Biochemist: The target is an SH3 domain-containing protein from Streptomyces, possibly just one domain of it, and the binder is a nanobody. Both are numbered sequentially, without an antibody numbering scheme.

Target: MVTAPVASALPAQCAKDDTFPVPLAKTVTSNVNLRKAPGTGSASLGILTKGTKYTAHCLAYKGGTNWYYGKVTSGANKGTWGWAAWDYFRD

Starting nanobody: QVQLQESGGGTVQPGGSLKLSCSAAPELDVSKANSGWFRQAPGQEREFVAGISAIDGSTYYADSVKGRFTISRDNAMNAVYLQMNSVKAEDTAVYYCAAAIVVRVGGRRRFKFYWGQGTQVTVSS

Here is the predicted structure of the unmutated complex.
Amino acid sequence: MVTAPVASALPAQCAKDDTFPVPLAKTVTSNVNLRKAPGTGSASLGILTKGTKYTAHCLAYKGGTNWYYGKVTSGANKGTWGWAAWDYFRD
Amino acid sequence: QVQLQESGGGTVQPGGSLKLSCSAAPELDVSKANSGWFRQAPGQEREFVAGISAIDGSTYYADSVKGRFTISRDNAMNAVYLQMNSVKAEDTAVYYCAAAIVVRVGGRRRFKFYWGQGTQVTVSS
């Protein structure tokens, strides 16, 4: 059995209908900012480079696109939670 | 359209046990859906409780319930369950069953989400 780490309560930006019942394993496909809130105007917490592993917990819509909220599970930003544009990920 | 129906909610004493059931309509095959339970207490944000993967049956738990709650799936009954043991006052909430499937439309992946209407669990002190 693989147990996921405890997540805090999801941020208010996560809509009920867009919260994943199973966290989704994702891999970054090109460099993407990890942000404090959805949207390109939100402060960057760091850059996730291609190949970085990430676990997505919910979606939010902002600025014409969807954003994942989740936790970085590999690389320099491992352990950090934040928002990133969903187009920068693959399974 | 109503695709998930919760049952089994009610009042339970602290330290007691309760089993929640989530029955899926036939057009929603739980063997192909990631499924889970969420809860919301009055004045609180909705929180993740437990999930079970369609692909490999891996289970996931919030730290607040780990070791006390168990999620399971019965593909023959098209149902998902939450066994709640050693319940505490802070477990009082409306519990929601949820499911998500990935569909492909013209090669694009899309998520389709389903939610039940919720069942109340009350832990009386």

Where is the site?

Structural biologist: Mainly along the target's loop from K16 to P23, with L24 and W86 alongside. Nothing here is measured: the structures and all effects on binding are computed. Each mutant is compared with the incumbent, the best design so far.

Biochemist: Take the binder's CDR3 edit F111→S. True or false: this mutant and the starting design bind about equally?

Structural biologist: False; it is predicted to bind worse. F111 rests against the target's F20, L24 and W86, and with serine no reliable pose emerges. A small polar group presumably cannot cover that hydrophobic patch.

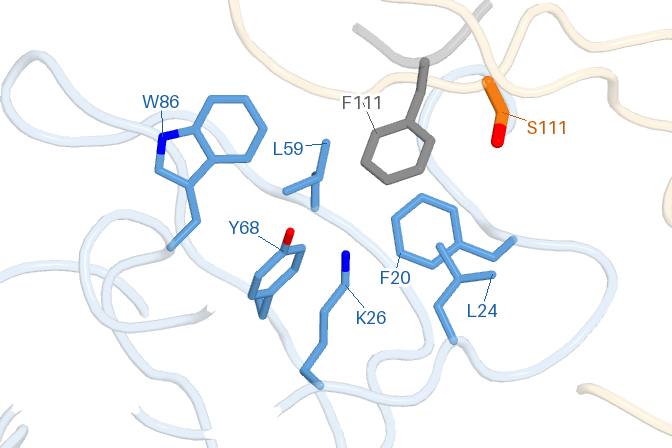
F111→S near target F20, L24 and W86, with the old side chain gray, the new one orange and target residues blue. Here and below, any dashes link polar atoms that lie close in one sampled model; a bond that most other predictions lack is treated as absent in the text.

Biochemist: Should A98→G, in CDR3, go into affinity maturation?

Structural biologist: No; predicted binding falls sharply. A98 only grazes target P21, yet the glycine mutant has no convincing pose. So light a contact hardly explains the loss; perhaps the methyl group also steadies the base of CDR3.

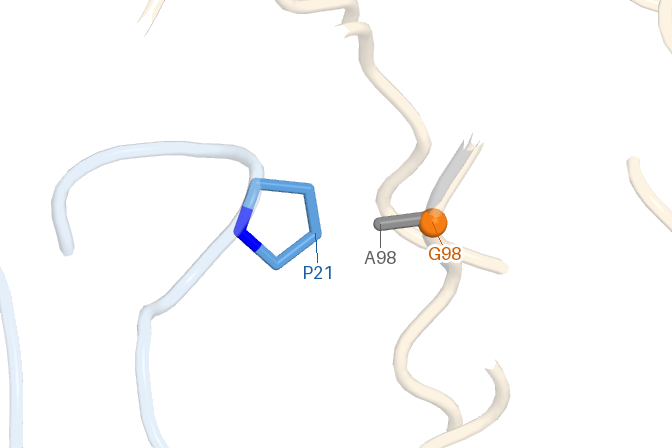
A98→G near target P21, laid onto the incumbent's pose.

Biochemist: Which way does binding move with G36→R in CDR1 plus G51→T in CDR2?

Structural biologist: Steeply downward, in the prediction. Both glycines brush target P21, G51 also brushes V22, and the mutant finds no dependable placement. Added side chains may crowd the target loop, though this pair cannot tell us which edit is responsible.

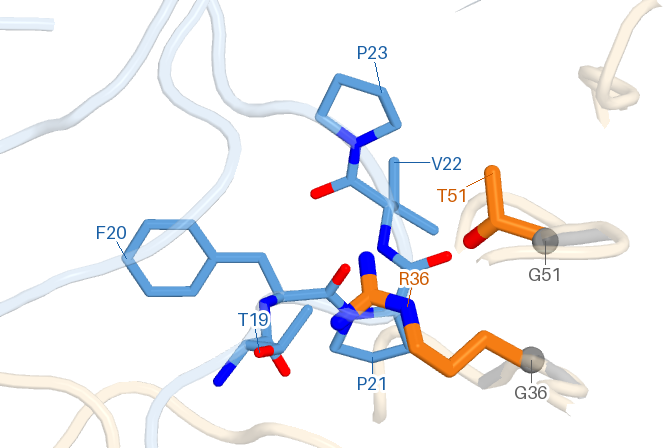
G36→R and G51→T near target P21 and V22, laid onto the incumbent's pose.

Biochemist: How would Y60→R, in CDR2, change engagement with the target?

Structural biologist: Predicted engagement is about unchanged. Tyrosine lies against target V22 and P23, while arginine keeps only P23, and the pose shifts. The binder's framework residues E45, R46 and E47 pick up target A12, L10 and A9, respectively. Meanwhile, binder F111 leaves target W86, and binder R109 loses both its salt bridge to target D91 and its proximity to the like-charged K26. These changes seem to cancel, and the incumbent stays.

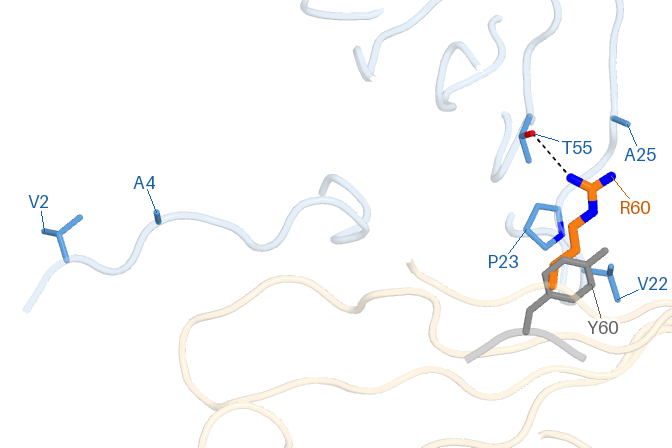
Y60→R near target V22 and P23.

Biochemist: Is the CDR3 mutant F113→E worth synthesizing for tighter binding?

Structural biologist: No, it is expected to bind far worse. F113 lies across target D17, D18 and F20, and the glutamate mutant has no credible pose. It probably suffers both from losing the ring and from bringing negative charge to the aspartates.

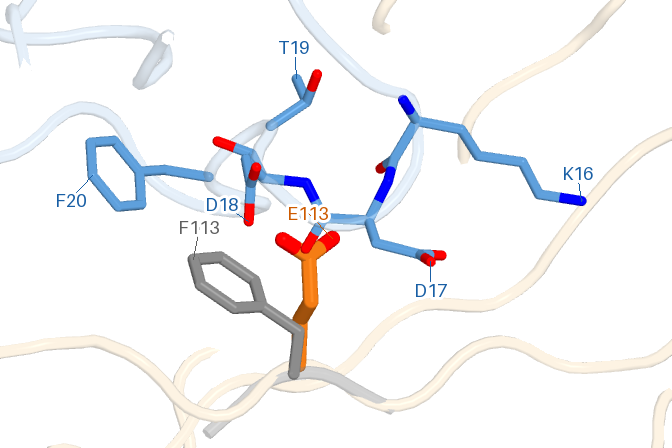
F113→E near target D17, D18 and F20, laid onto the incumbent's pose.

Biochemist: Is G36→L alone better, worse or the same as the incumbent?

Structural biologist: Far worse, as modelled. The glycine's light touch on target P21 gives way to an uncertain pose. Leucine is uncharged, so bulk is the likelier problem, which would fit the earlier arginine too.

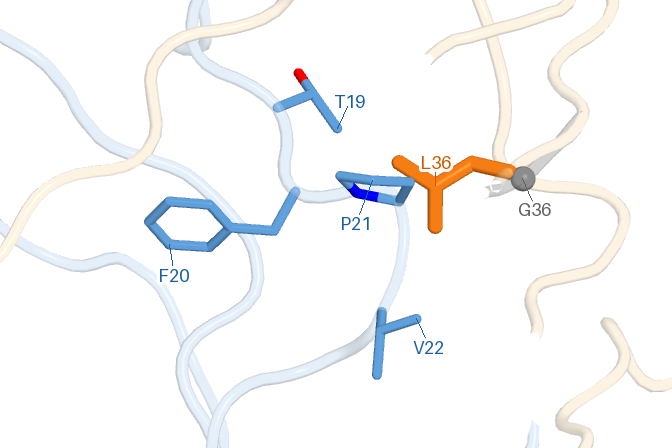
G36→L near target P21 and V22, laid onto the incumbent's pose.

Biochemist: True or false: N34→Y in CDR1 with A98→F binds about as well as the incumbent?

Structural biologist: False; computed binding is much weaker. N34 sits against target V22 and A98 skims P21, but with both rings added the complex cannot be placed reliably. Either ring might overfill the space beside that loop.

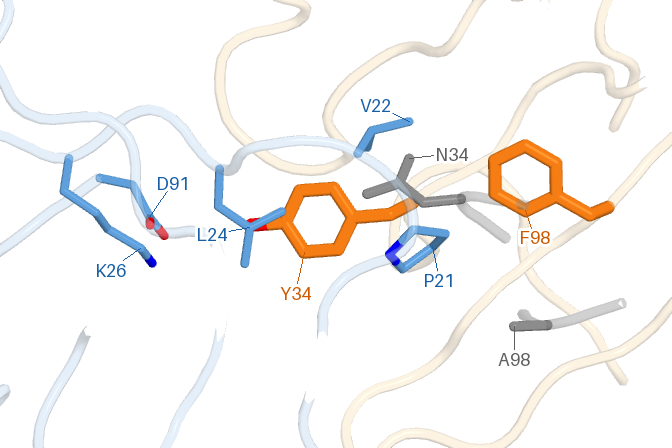
N34→Y and A98→F near target P21 and V22.

Biochemist: Does A100→S, in CDR3, belong in the maturation round?

Structural biologist: Yes; it is predicted to boost binding, and this mutant becomes the incumbent. Serine leans on target P21 just as alanine does. Elsewhere, binder F113 gains target T19, and binder R109 gives up its salt bridge to target D91. The contacts don't clearly explain the gain, though a small hydroxyl might subtly reseat CDR3.

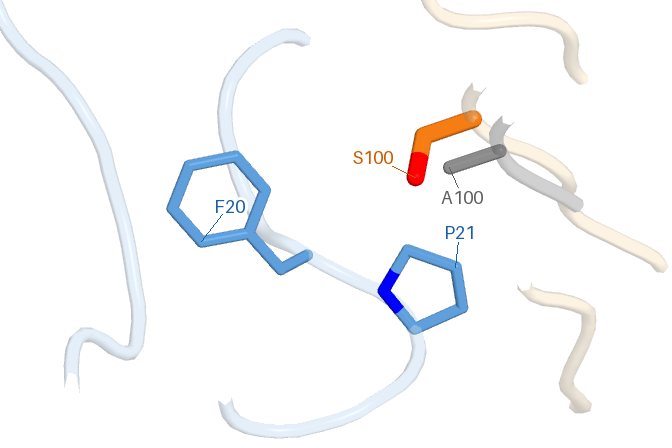
A100→S near target F20 and P21.

Biochemist: In which direction does R109→F, also in CDR3, take binding?

Structural biologist: Downward, by prediction. In the incumbent, R109 packs against target W86, despite lying near the positive K26. Phenylalanine removes that charge pairing but scarcely reaches W86, and a new hydrogen bond from binder R46 to the target's C14 backbone does not compensate. Arginine's long, flexible side chain may suit the tryptophan better.

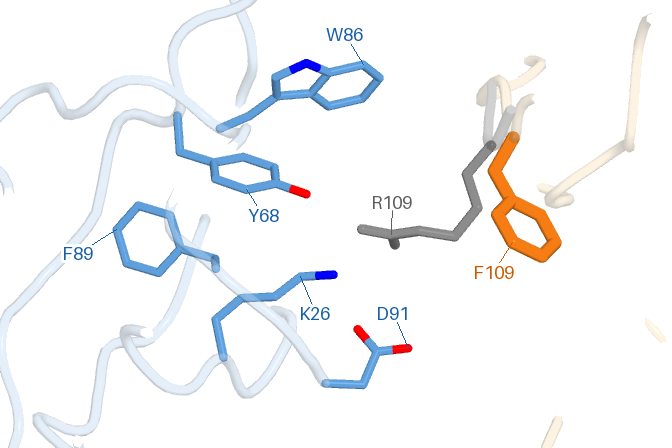
R109→F near target K26 and W86.

Biochemist: What does S53→I, in CDR2, do to engagement?

Structural biologist: It leaves modelled engagement about the same. Isoleucine turns a glancing contact with target V22 into proper packing, and binder A98 settles against target P21, but binder Y60 loses target P23. It looks like an even trade, so serine stays.

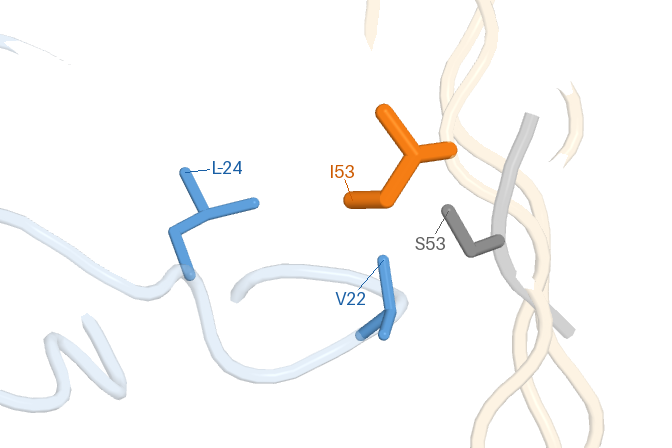
S53→I near target V22 and L24.

Biochemist: Would N34→F with S100→G be worth making?

Structural biologist: No, it is predicted to bind much worse. N34 and S100 rest on target V22 and P21, respectively, and the mutant yields no trustworthy pose. The ring could crowd V22, or glycine could remove support from P21; their effects cannot be separated.

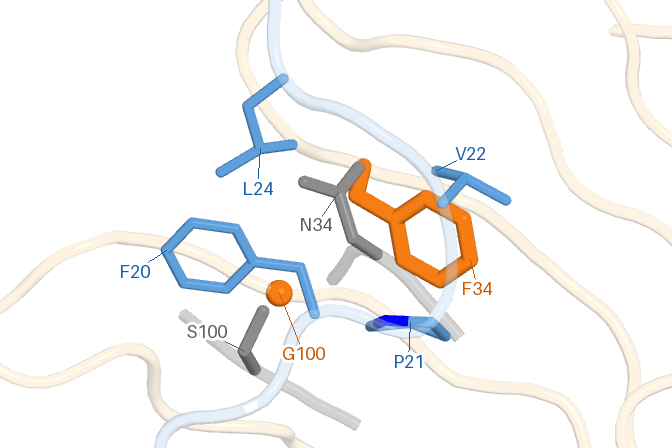
N34→F and S100→G near target P21 and V22.

Biochemist: Better, worse or the same with G51→M and S53→L?

Structural biologist: Much worse, computationally. Binder G51 skims target P21 and V22, binder S53 skims V22, and the mutant's placement is unresolved. Since position 53 tolerates isoleucine, I suspect the methionine, although leucine is not tested alone.

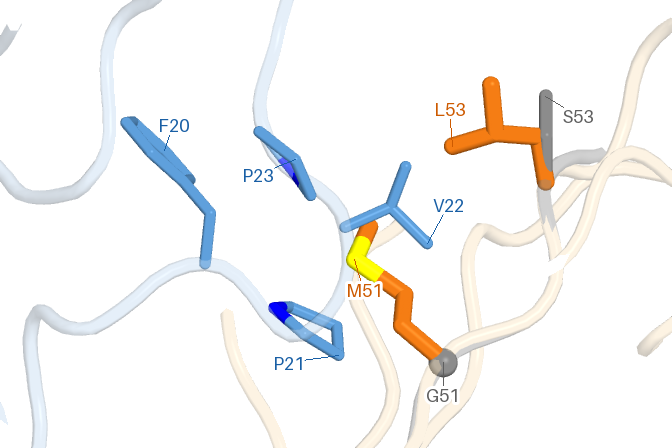
G51→M and S53→L near target P21 and V22, laid onto the incumbent's pose.

Biochemist: True or false: G51→I, together with R108→K in CDR3, roughly matches the incumbent?

Structural biologist: False; predicted binding drops a long way, with no clear pose. Binder R108 has only marginal contact with target D87, and lysine preserves its charge. Branched isoleucine beside target P21 and V22 seems the likelier cause, but it is not isolated.

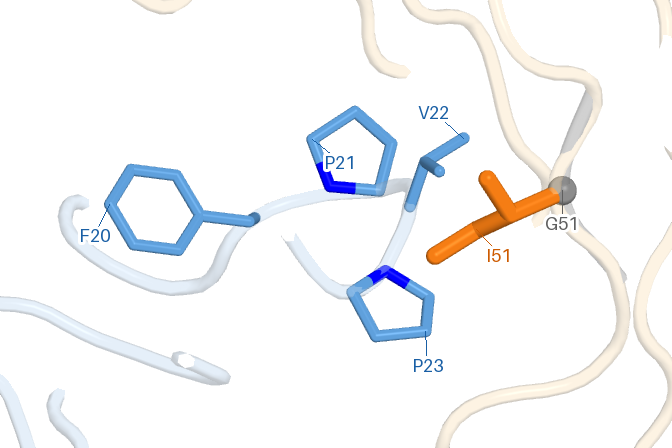
G51→I near target P21 and V22, laid onto the incumbent's pose.

Biochemist: Should G51→A by itself go into maturation?

Structural biologist: No; it severely undermines predicted binding. Even a methyl group, where glycine brushes target P21 and V22, leaves the pose in doubt. Every replacement tried here fits the idea that the site needs glycine, for clearance or for its backbone freedom.

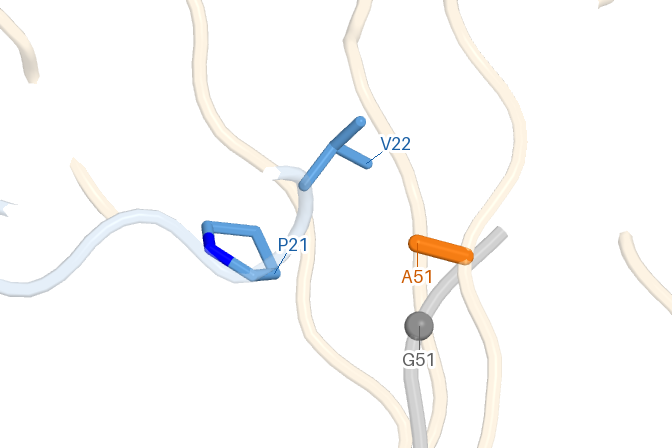
G51→A near target P21 and V22.

Biochemist: Which way does binding go with V102→L, in CDR3?

Structural biologist: Upward, according to the prediction, so this mutant becomes the incumbent, retaining S100. Valine makes no consistent target contact, whereas the longer leucine reaches target W86. That extra hydrophobic packing plausibly outweighs binder Y60 slipping off target P23.

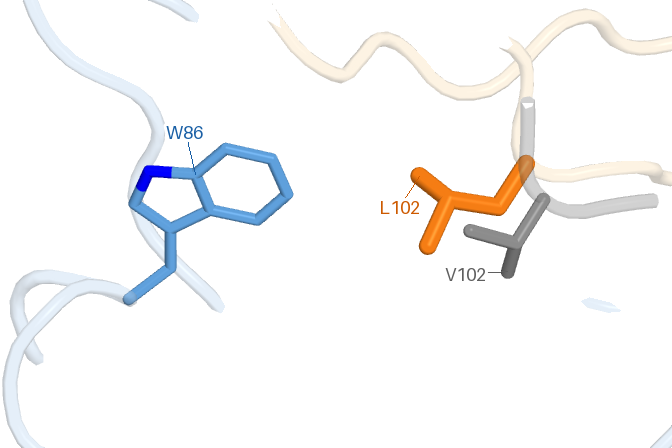
V102→L near target W86.

Biochemist: How would S100→Y change engagement?

Structural biologist: It greatly weakens computed engagement. Serine fits against target P21, but tyrosine gives no well-defined complex. With alanine and serine both accommodated, the space probably takes only a small side chain.

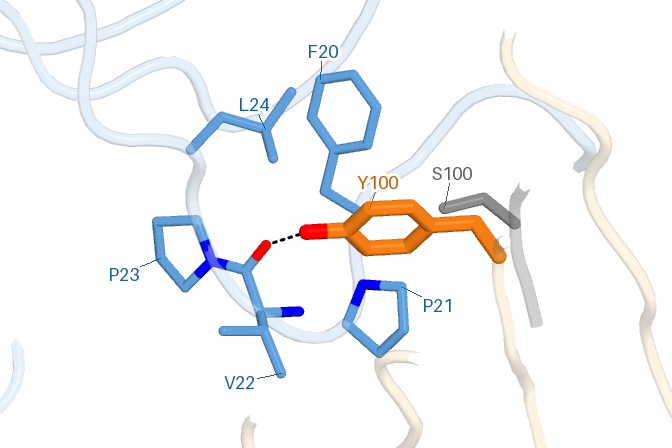
S100→Y near target F20, P21 and V22.

Biochemist: Is N34→D with F111→W worth synthesizing?

Structural biologist: Likely so; it is predicted to bind better and becomes the incumbent. Aspartate keeps asparagine's contact with target V22. Tryptophan keeps the phenylalanine's packing on target F20, L24, L59 and W86, and adds a hydrogen bond to Y68. In the framework, binder W115 gains target D17 while binder R46 loses target L10. An indole suits a hydrophobic patch with a polar rim, but neither edit is tested alone, so the credit stays with the pair.

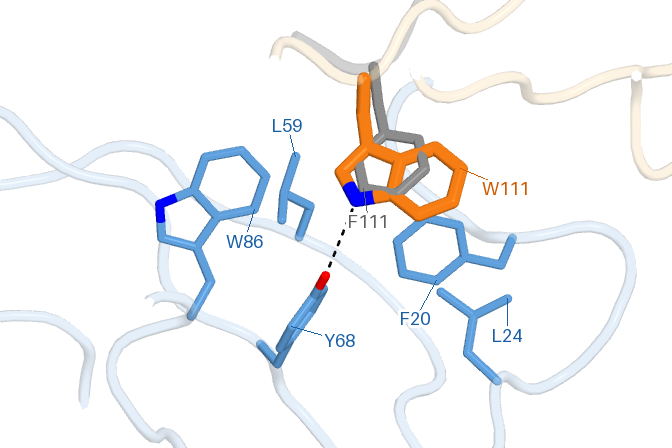
F111→W near target F20, L24, L59, Y68 and W86.

Biochemist: Which design is best overall?

Structural biologist: The one carrying N34→D, A100→S, V102→L and F111→W. It is predicted to bind far better than the start, with a confidently modelled interface.

Final nanobody: QVQLQESGGGTVQPGGSLKLSCSAAPELDVSKADSGWFRQAPGQEREFVAGISAIDGSTYYADSVKGRFTISRDNAMNAVYLQMNSVKAEDTAVYYCAASILVRVGGRRRWKFYWGQGTQVTVSS

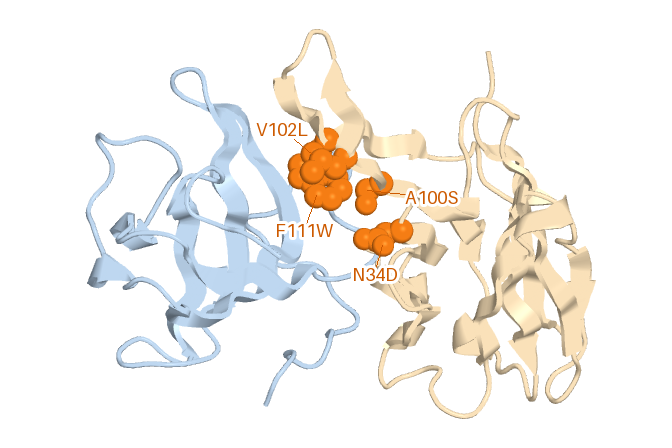
The final complex, with the target pale blue, the binder pale orange and side chains that differ from the start as orange spheres.

Biochemist: What does this target want from a binder?

Structural biologist: The predictions favor a large aromatic at binder position 111, covering target F20, L24, L59 and W86, with tryptophan also reaching Y68. Binder F113 supplies a ring along target D17 to F20. Target W86 is well served by leucine at 102 and arginine at 109, which in the final model also forms a salt bridge with target D87.

Around target P21 and V22, they favor small binder residues: glycine at 36 and 51, alanine at 98, serine at 100, and aspartate or asparagine at 34. Positions 53 and 60 allow some variation. The framework contributes too, with binder F38 against target L10, T19 and P21, binder R46 and W115 against target K16, and binder F48 hydrogen-bonding backbone to backbone with target S8.

They argue against added bulk beside target P21, glycine at binder position 98, a small polar residue at 111, phenylalanine at 109, and an acidic residue at 113 facing the target's aspartates.